# Mutating a nanobody against the toxin MazF

The target is the transcriptional modulator of MazE/toxin, MazF, from Methylococcales.

Target sequence: MVELSVADIVFVSFPFSDLSHAKLRPALVLAYAQRNDWILCQITSNSYNDDKAIRIDEADYKNGGLNVVSFVRPGKLFTANIALINKNVATLTNASHEKVISAILQMLKNGQ

Starting nanobody, numbered sequentially along its chain: EVQLVESGGGLVQPGGSLRLSCAASGRLGNLIAEAWYRQAPGKGRELVAGINSNGVTMYADSVKGRFTISRDNAKNTLYLQMNSLRPEDTAVYYCVAAEVDLASRDDDDYGVKLYWGQGTLVTVSS

Folding the sequences together gives this model.
Amino acid sequence: MVELSVADIVFVSFPFSDLSHAKLRPALVLAYAQRNDWILCQITSNSYNDDKAIRIDEADYKNGGLNVVSFVRPGKLFTANIALINKNVATLTNASHEKVISAILQMLKNGQ
Amino acid sequence: EVQLVESGGGLVQPGGSLRLSCAASGRLGNLIAEAWYRQAPGKGRELVAGINSNGVTMYADSVKGRFTISRDNAKNTLYLQMNSLRPEDTAVYYCVAAEVDLASRDDDDYGVKLYWGQGTLVTVSS
């Protein structure tokens, strides 16, 4: 039985059949949906000139980390099933999590 | 510095059972998956069974219903229970652990670092 928590940073990956070539994408856990689907927000290494991207570094983690400065992209929401999600490698501080949630909410309310 | 050591291989008759163990020494930081692979004589390695860090399992079609992968987190040990063994299951079985390679970031993705055991021979023969 798998337990994920909101504000965890996880990796989303390919199936087991090619572990040596697997590419793991970091994402922020936002919410449980249903049937073991979770709503996630993409984390990137580059802001891509996204003025809404939220920079995260060592100070933004309660535990763990990604070892490089990263960007949470509030417009990059997606859903993934738990089968594709790996155990968390980090957790954001409450303050940093609230900042991301506020940015996502603002975007959804305003349509931009 | 992680080392994986398999045990439990041997000679068994068709229809028999074996349980393989894979004990990990050292610390795995960002473990994402563990698996058993096997390599029959003259063939490439093939995935037998896998388990991810959330406990989701996967099996090759040839072993579904006969093999069960499991992990004992307290003992840091991966198991493969093999029932109803057949001669075609004869192979060297390797355990593998996959860790996120935090130094490998390329664009938006991270790679995986694999740790392999040395293998344990399973022979299924009359």

Nothing here is measured in a lab: the structures are predictions, and each outcome comes from a computed score for the interface.

## Trial 1: L114P

The starting nanobody is the first reference. Its CDR3 residue L114 rests on target L19 and S20. What does proline do here?

Result: The score is about level, so the reference stays. P114 keeps only the contact with target L19, which binder V96 now also touches.

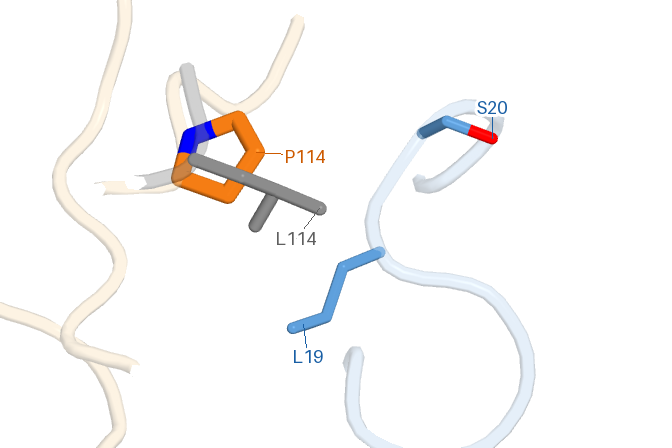
L114P beside target L19 and S20, with the old side chain gray, the new one orange and target residues blue. Only one of the repeated predictions is pictured each time, with dashes for its possible hydrogen bonds; the text counts only contacts that most of the models share.

## Trial 2: I51Y

In CDR2, I51 only grazes target F16. Does a large aromatic ring change anything?

Result: Predicted binding is much the same, and I51 stays. Tyrosine also just grazes F16, suggesting a peripheral position.

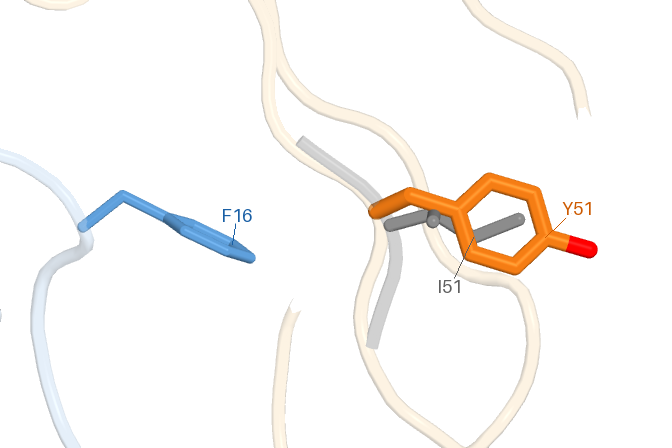
I51Y near target F16.

## Trial 3: N30M+V56S

N30 in CDR1 touches target V89, and V56 in CDR2 touches target A83. What if the first turns hydrophobic and the second polar?

Result: The pair roughly ties with the reference and is dropped. Both contacts persist, while binder N54 trades its packing against target N86 for a hydrogen bond to the I82 backbone.

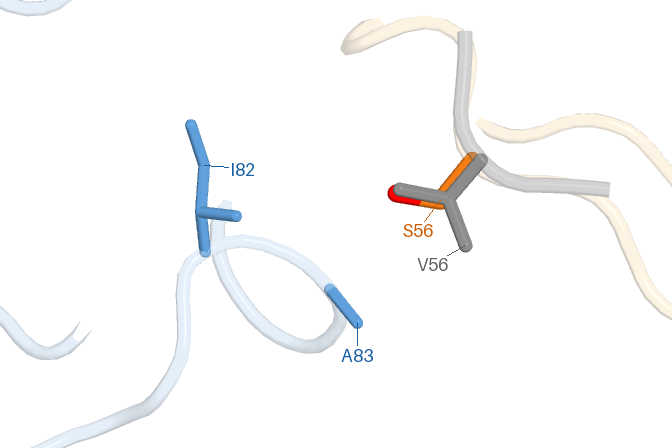
V56S with target I82 and A83.

## Trial 4: D109E

D109 in CDR3 lies against target K23 and forms a salt bridge with R25. How does a longer acid fare?

Result: The score hardly moves, and D109 stays. Glutamate preserves both interactions and adds packing against target R25.

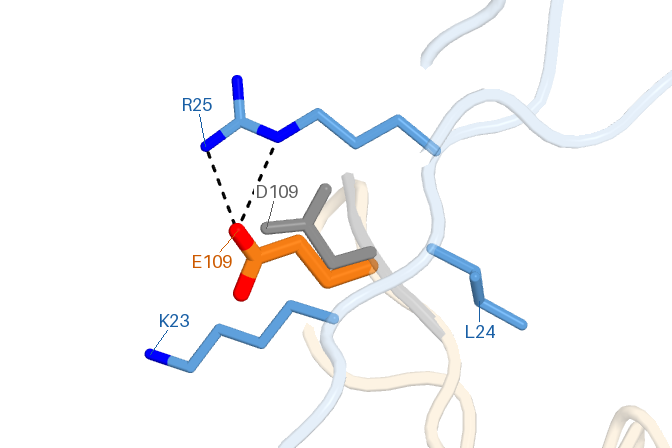
D109E beside target K23, L24 and R25.

## Trial 5: R105Y+D109E

R105 in CDR3 touches target S45 and V68 and hydrogen-bonds to S70 and the T44 backbone. What happens when it becomes tyrosine while D109, the partner of target R25, becomes glutamate?

Result: This is a comparable predicted binder, and neither mutation is kept. Y105 still touches target S45 and V68 and now hydrogen-bonds to S45, perhaps an even exchange. The salt bridge survives.

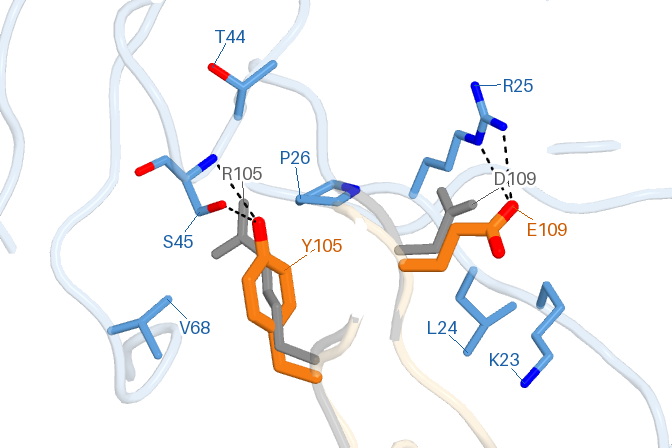
R105Y+D109E among target residues including R25, S45 and V68.

## Trial 6: G50V

G50 in CDR2 has no side chain and scarcely reaches target F16. What follows from adding valine?

Result: The design is a better predicted binder and becomes the reference. V50 nestles against target F16 and L19, probably filling a gap beside these hydrophobic side chains. Binder Y37, in the framework, gains hydrogen bonds to target D18 and the L19 backbone, and the backbone of binder G29 gains one to target K87. Binder A33 and N54 lose some packing.

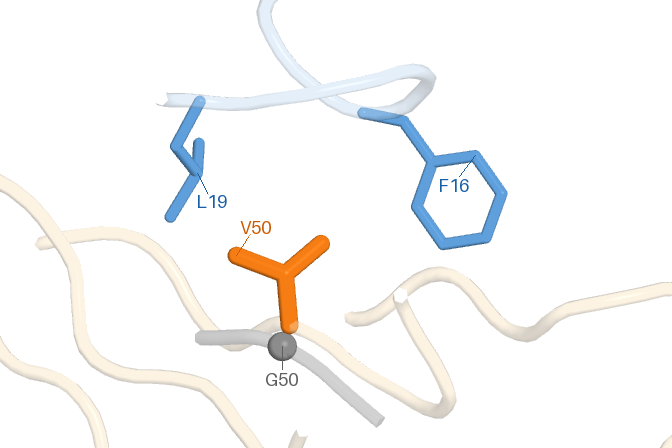
G50V with target F16 and L19.

## Trial 7: I32V

I32 in CDR1 sits against target L24 and N86. Does removing a methyl group matter?

Result: The design scores about the same as the G50V reference, so I32 remains. Valine reaches both partners, which may explain the tolerance.

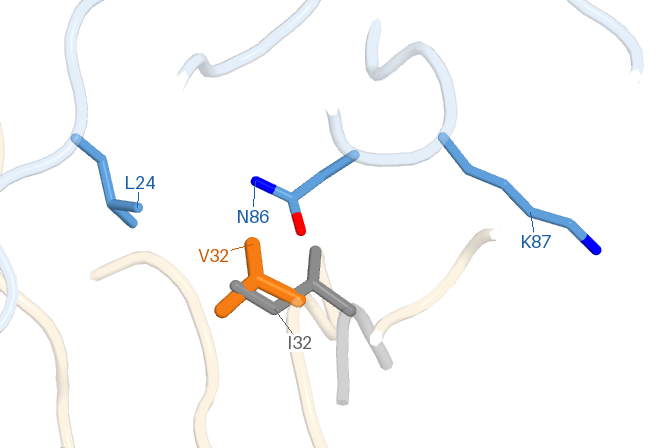
I32V beside target L24, N86 and K87.

## Trial 8: L31E

L31 in CDR1 only brushes target K87. What does a negative charge do near this lysine?

Result: Predicted binding is essentially unchanged, and L31 stays. No salt bridge forms, and binder G29 loses its hydrogen bond to target K87 at no evident cost.

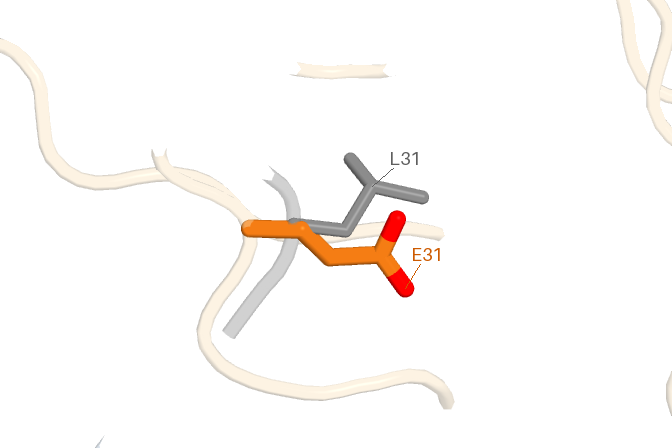
L31E, with no target residue near enough to draw.

## Trial 9: N52W+S53M

In CDR2, N52 hydrogen-bonds to the backbone of target A83, while S53 touches target K87 and bonds to its backbone. How do two larger, hydrophobic residues compare?

Result: The pair is superior by the score and joins G50V in the reference. Both old hydrogen bonds go, but W52 lies against target S13, L19 and N86, and binder N54 takes over bonding to the A83 backbone. M53 merely skims target N86. Burial of the broad tryptophan ring is a plausible cause, although neither mutation is tested alone.

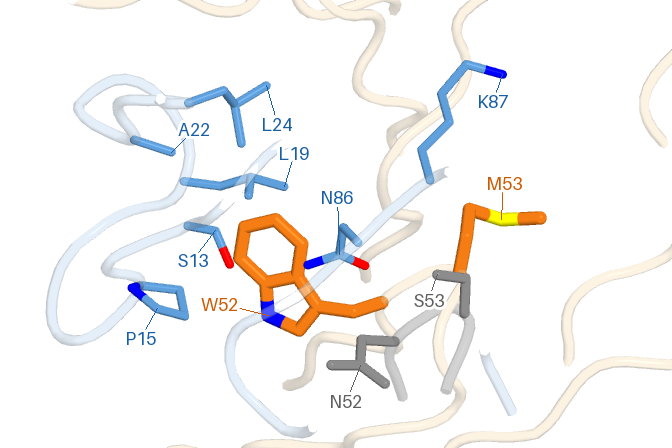
N52W+S53M among target residues including S13, L19, N86 and K87.

## Trial 10: A35V

A35 in CDR1 makes only faint contact with target L19. What do two more methyl groups bring?

Result: This is a poorer predicted binder, so A35 stays. V35 does meet L19, but binder Y37 loses its hydrogen bonds to target D18 and L19, and binder V112 loses touch with target S20. The added bulk may nudge this target loop out of place.

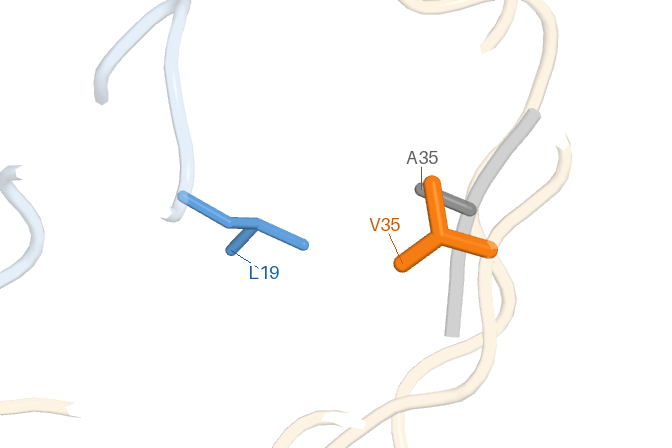
A35V next to target L19.

## Trial 11: R105F

In the current reference, R105 of CDR3 no longer holds any consistent contact with the target. What does phenylalanine do in its place?

Result: It is superior by the score and is carried forward. F105 settles against target P26, T44, S45 and V68, while binder D107 and D108 gain hydrogen bonds to target S45 and Q42, respectively. A nonpolar ring probably suits the proline and valine better than a flexible, charged chain does. The earlier tie with tyrosine involves an extra hydroxyl, a second mutation and a different reference, so the two rings are not directly compared.

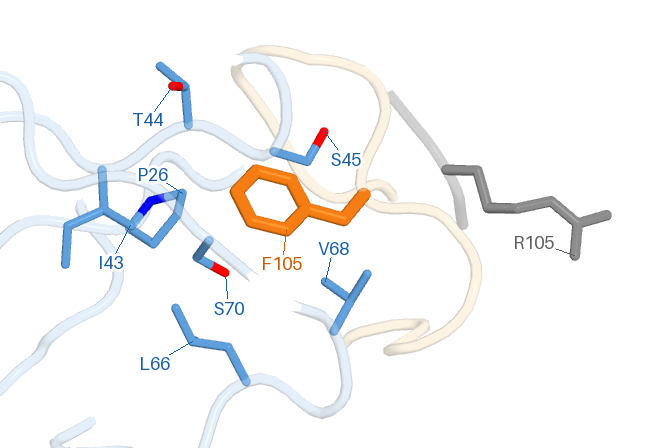
R105F, with the old binder laid onto the new pose, near target P26, T44, S45 and V68.

## Trial 12: N30L

N30 in CDR1 now leans on target K87. Does a nonpolar residue of similar size behave differently?

Result: The score is roughly even, and the reference holds. L30 keeps the contact, while binder G29 loses its bond to K87 and binder W52 loses contact with target N86.

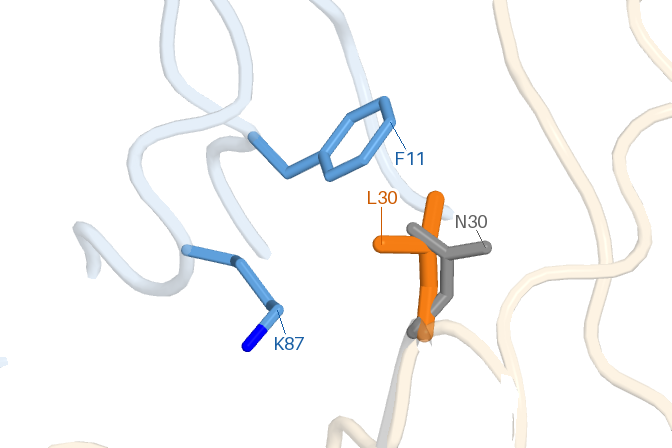
N30L with target F11 and K87.

## Trial 13: D109E

Binder D109 now touches target K23 and R25, still forming the salt bridge. How does glutamate fare against this reference?

Result: This time it is inferior by the score and is discarded. E109 keeps those interactions, but binder D107 loses its hydrogen bond and packing with target N46. The loop, as now seated, may have less room for a longer acid, so a mutation's effect can depend on its background.

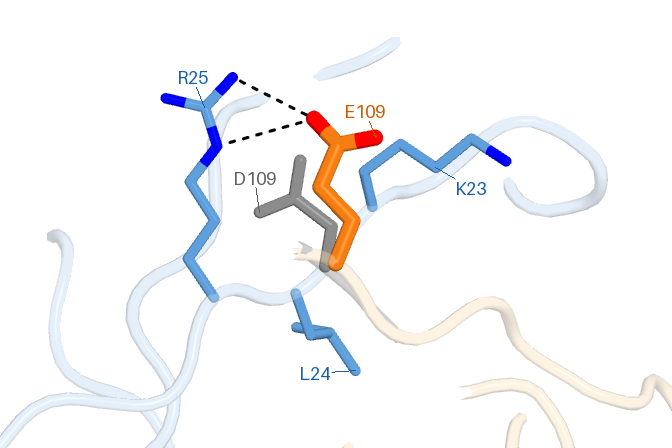
D109E with target K23, L24 and R25.

## Trial 14: N30P

What happens if binder N30, resting on target K87, becomes proline?

Result: The design is a poorer predicted binder, and N30 stays. P30 still touches K87, and binder G29 loses its hydrogen bond. Since N30L and L31E lose that bond without penalty, the contacts do not explain the drop. Proline's constraint on the CDR1 backbone might.

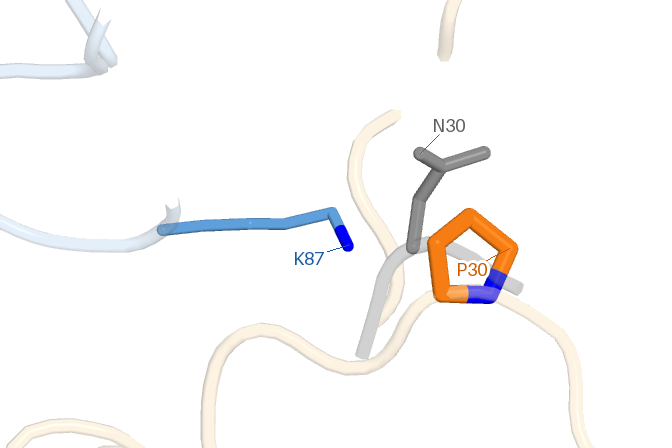
N30P beside target K87.

## Trial 15: V112F

V112 in CDR3 fits against target A22 and L24. How does this hydrophobic patch receive a ring?

Result: The mutant is far inferior by the score and is dropped. F112 keeps both partners and reaches target L19, but binder V50 loses its own contact with L19. The ring probably crowds a site that is already filled.

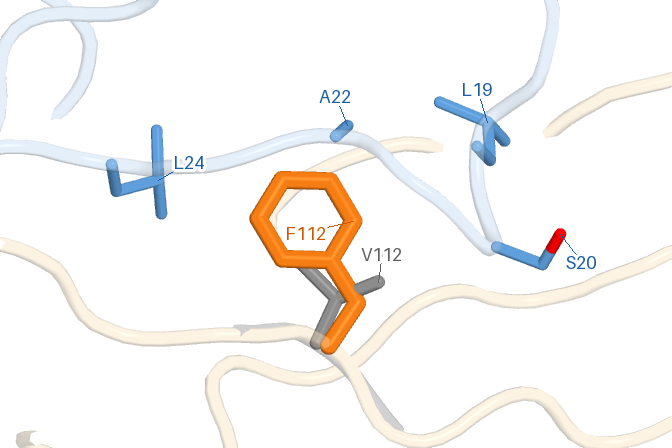
V112F among target L19, S20, A22 and L24.

## Trial 16: M58H

M58 in CDR2 lightly brushes target P15 and F16. What does the more polar histidine change?

Result: Predicted binding is about equal, and M58 remains. H58 makes no lasting target contact, so this position seems to contribute little.

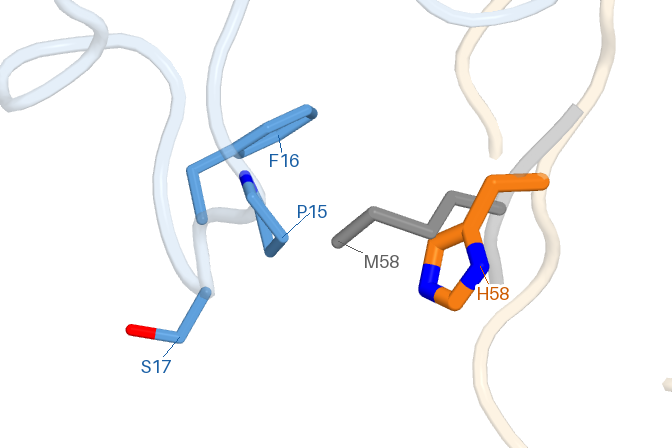
M58H near target P15, F16 and S17.

## Trial 17: V100L+V112L

In CDR3, V100 touches target F11 and L24, and V112 touches target A22 and L24. What if each grows by one carbon?

Result: The pair makes a poorer predicted binder, so both valines stay. Their contacts persist and L112 reaches target L19, but hydrogen bonds vanish from binder D107 to target N46 and from binder Y110 to the target L66 backbone. Crowding would agree with V112F, though either leucine could be responsible.

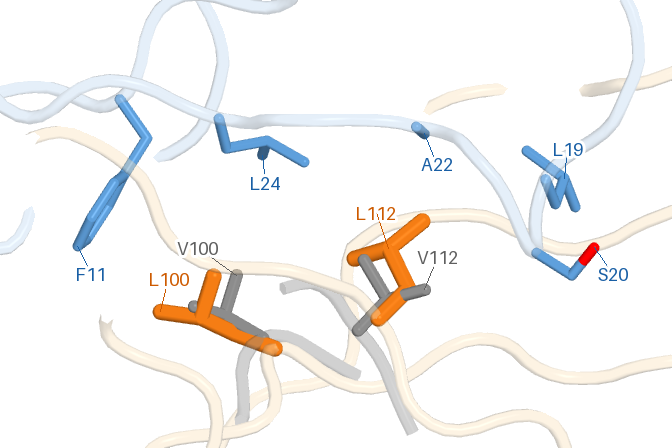
V100L+V112L with target residues including F11, L19, A22 and L24.

## Trial 18: D109I+L114K

In CDR3, D109 pairs with target R25, and L114 covers target L19 and S20. What comes of removing one charge and introducing another?

Result: This is a much poorer predicted binder, and the reference stands. I109 touches target K23 and R25 but cannot form the salt bridge, which passes to binder D108. K114 scarcely meets L19 and S20, and binder D107 lets go of target N46. Both mutations plausibly mismatch their surroundings, but their shares cannot be separated.

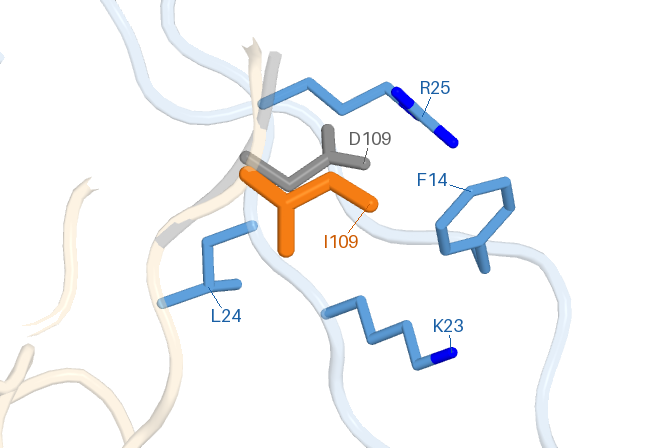
D109I beside target F14, K23, L24 and R25.

## Trial 19: D107Y+D108I

In CDR3, D107 hydrogen-bonds to target N46 and, through its backbone, to S45. Binder D108 bonds to target Q42 and Y48. How do bulkier, uncharged residues compare?

Result: The pair is far inferior by the score and is rejected. Y107 keeps the backbone bonds and touches target T44 and Y48, while I108 touches target R25, Q42 and T44. The acids' side-chain hydrogen bonds disappear, and binder I32 and V100 lose contact with target L24. The new packing apparently cannot repay these losses.

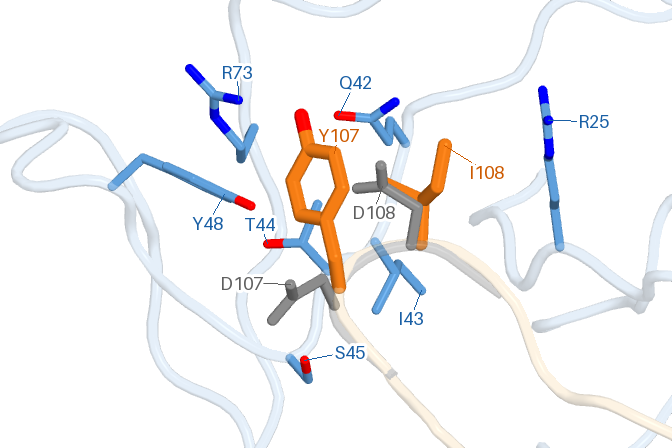
D107Y+D108I among target residues including R25, Q42, T44 and Y48.

## What this target wants from a binder

The best design carries G50V+N52W+S53M+R105F. It is a far better predicted binder than the start, with an interface modelled at moderate confidence.

Final sequence: EVQLVESGGGLVQPGGSLRLSCAASGRLGNLIAEAWYRQAPGKGRELVAVIWMNGVTMYADSVKGRFTISRDNAKNTLYLQMNSLRPEDTAVYYCVAAEVDLASFDDDDYGVKLYWGQGTLVTVSS

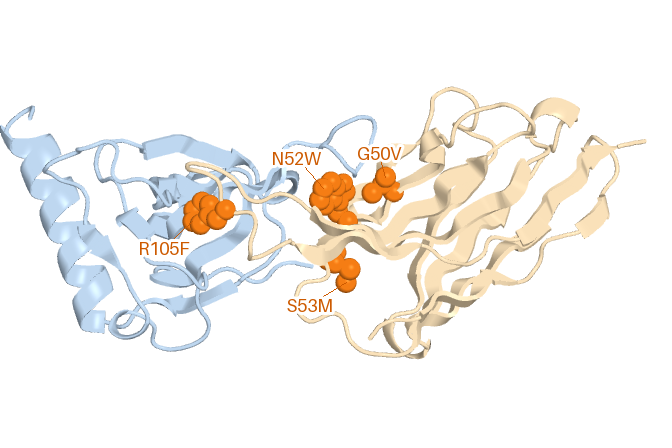
The final complex, with the target pale blue, the binder pale orange and side chains that differ from the start as orange spheres.

The predictions favor closely fitted hydrophobic side chains: binder V50, W52 (tested only with M53) and L114 around target L19, binder I32, V100 and V112 around target L24, and binder F105 against target P26 and V68. Binder Y110 adds a ring against target F11, P26 and L66.

They also favor keeping the polar network. Binder D107 and D108 hydrogen-bond along the target stretch from Q42 to Y48, and the short acid D109 pairs with target R25. Binder Y37 bonds to target D18 and L19, and binder N54 to target A83, I85 and N86.

Binder positions 31, 51 and 58 appear tolerant. The predictions argue against extra bulk at 35 or 112, proline at 30, glutamate at 109 in the final loop, and combinations that replace the acids at 107 to 109 with hydrophobic residues.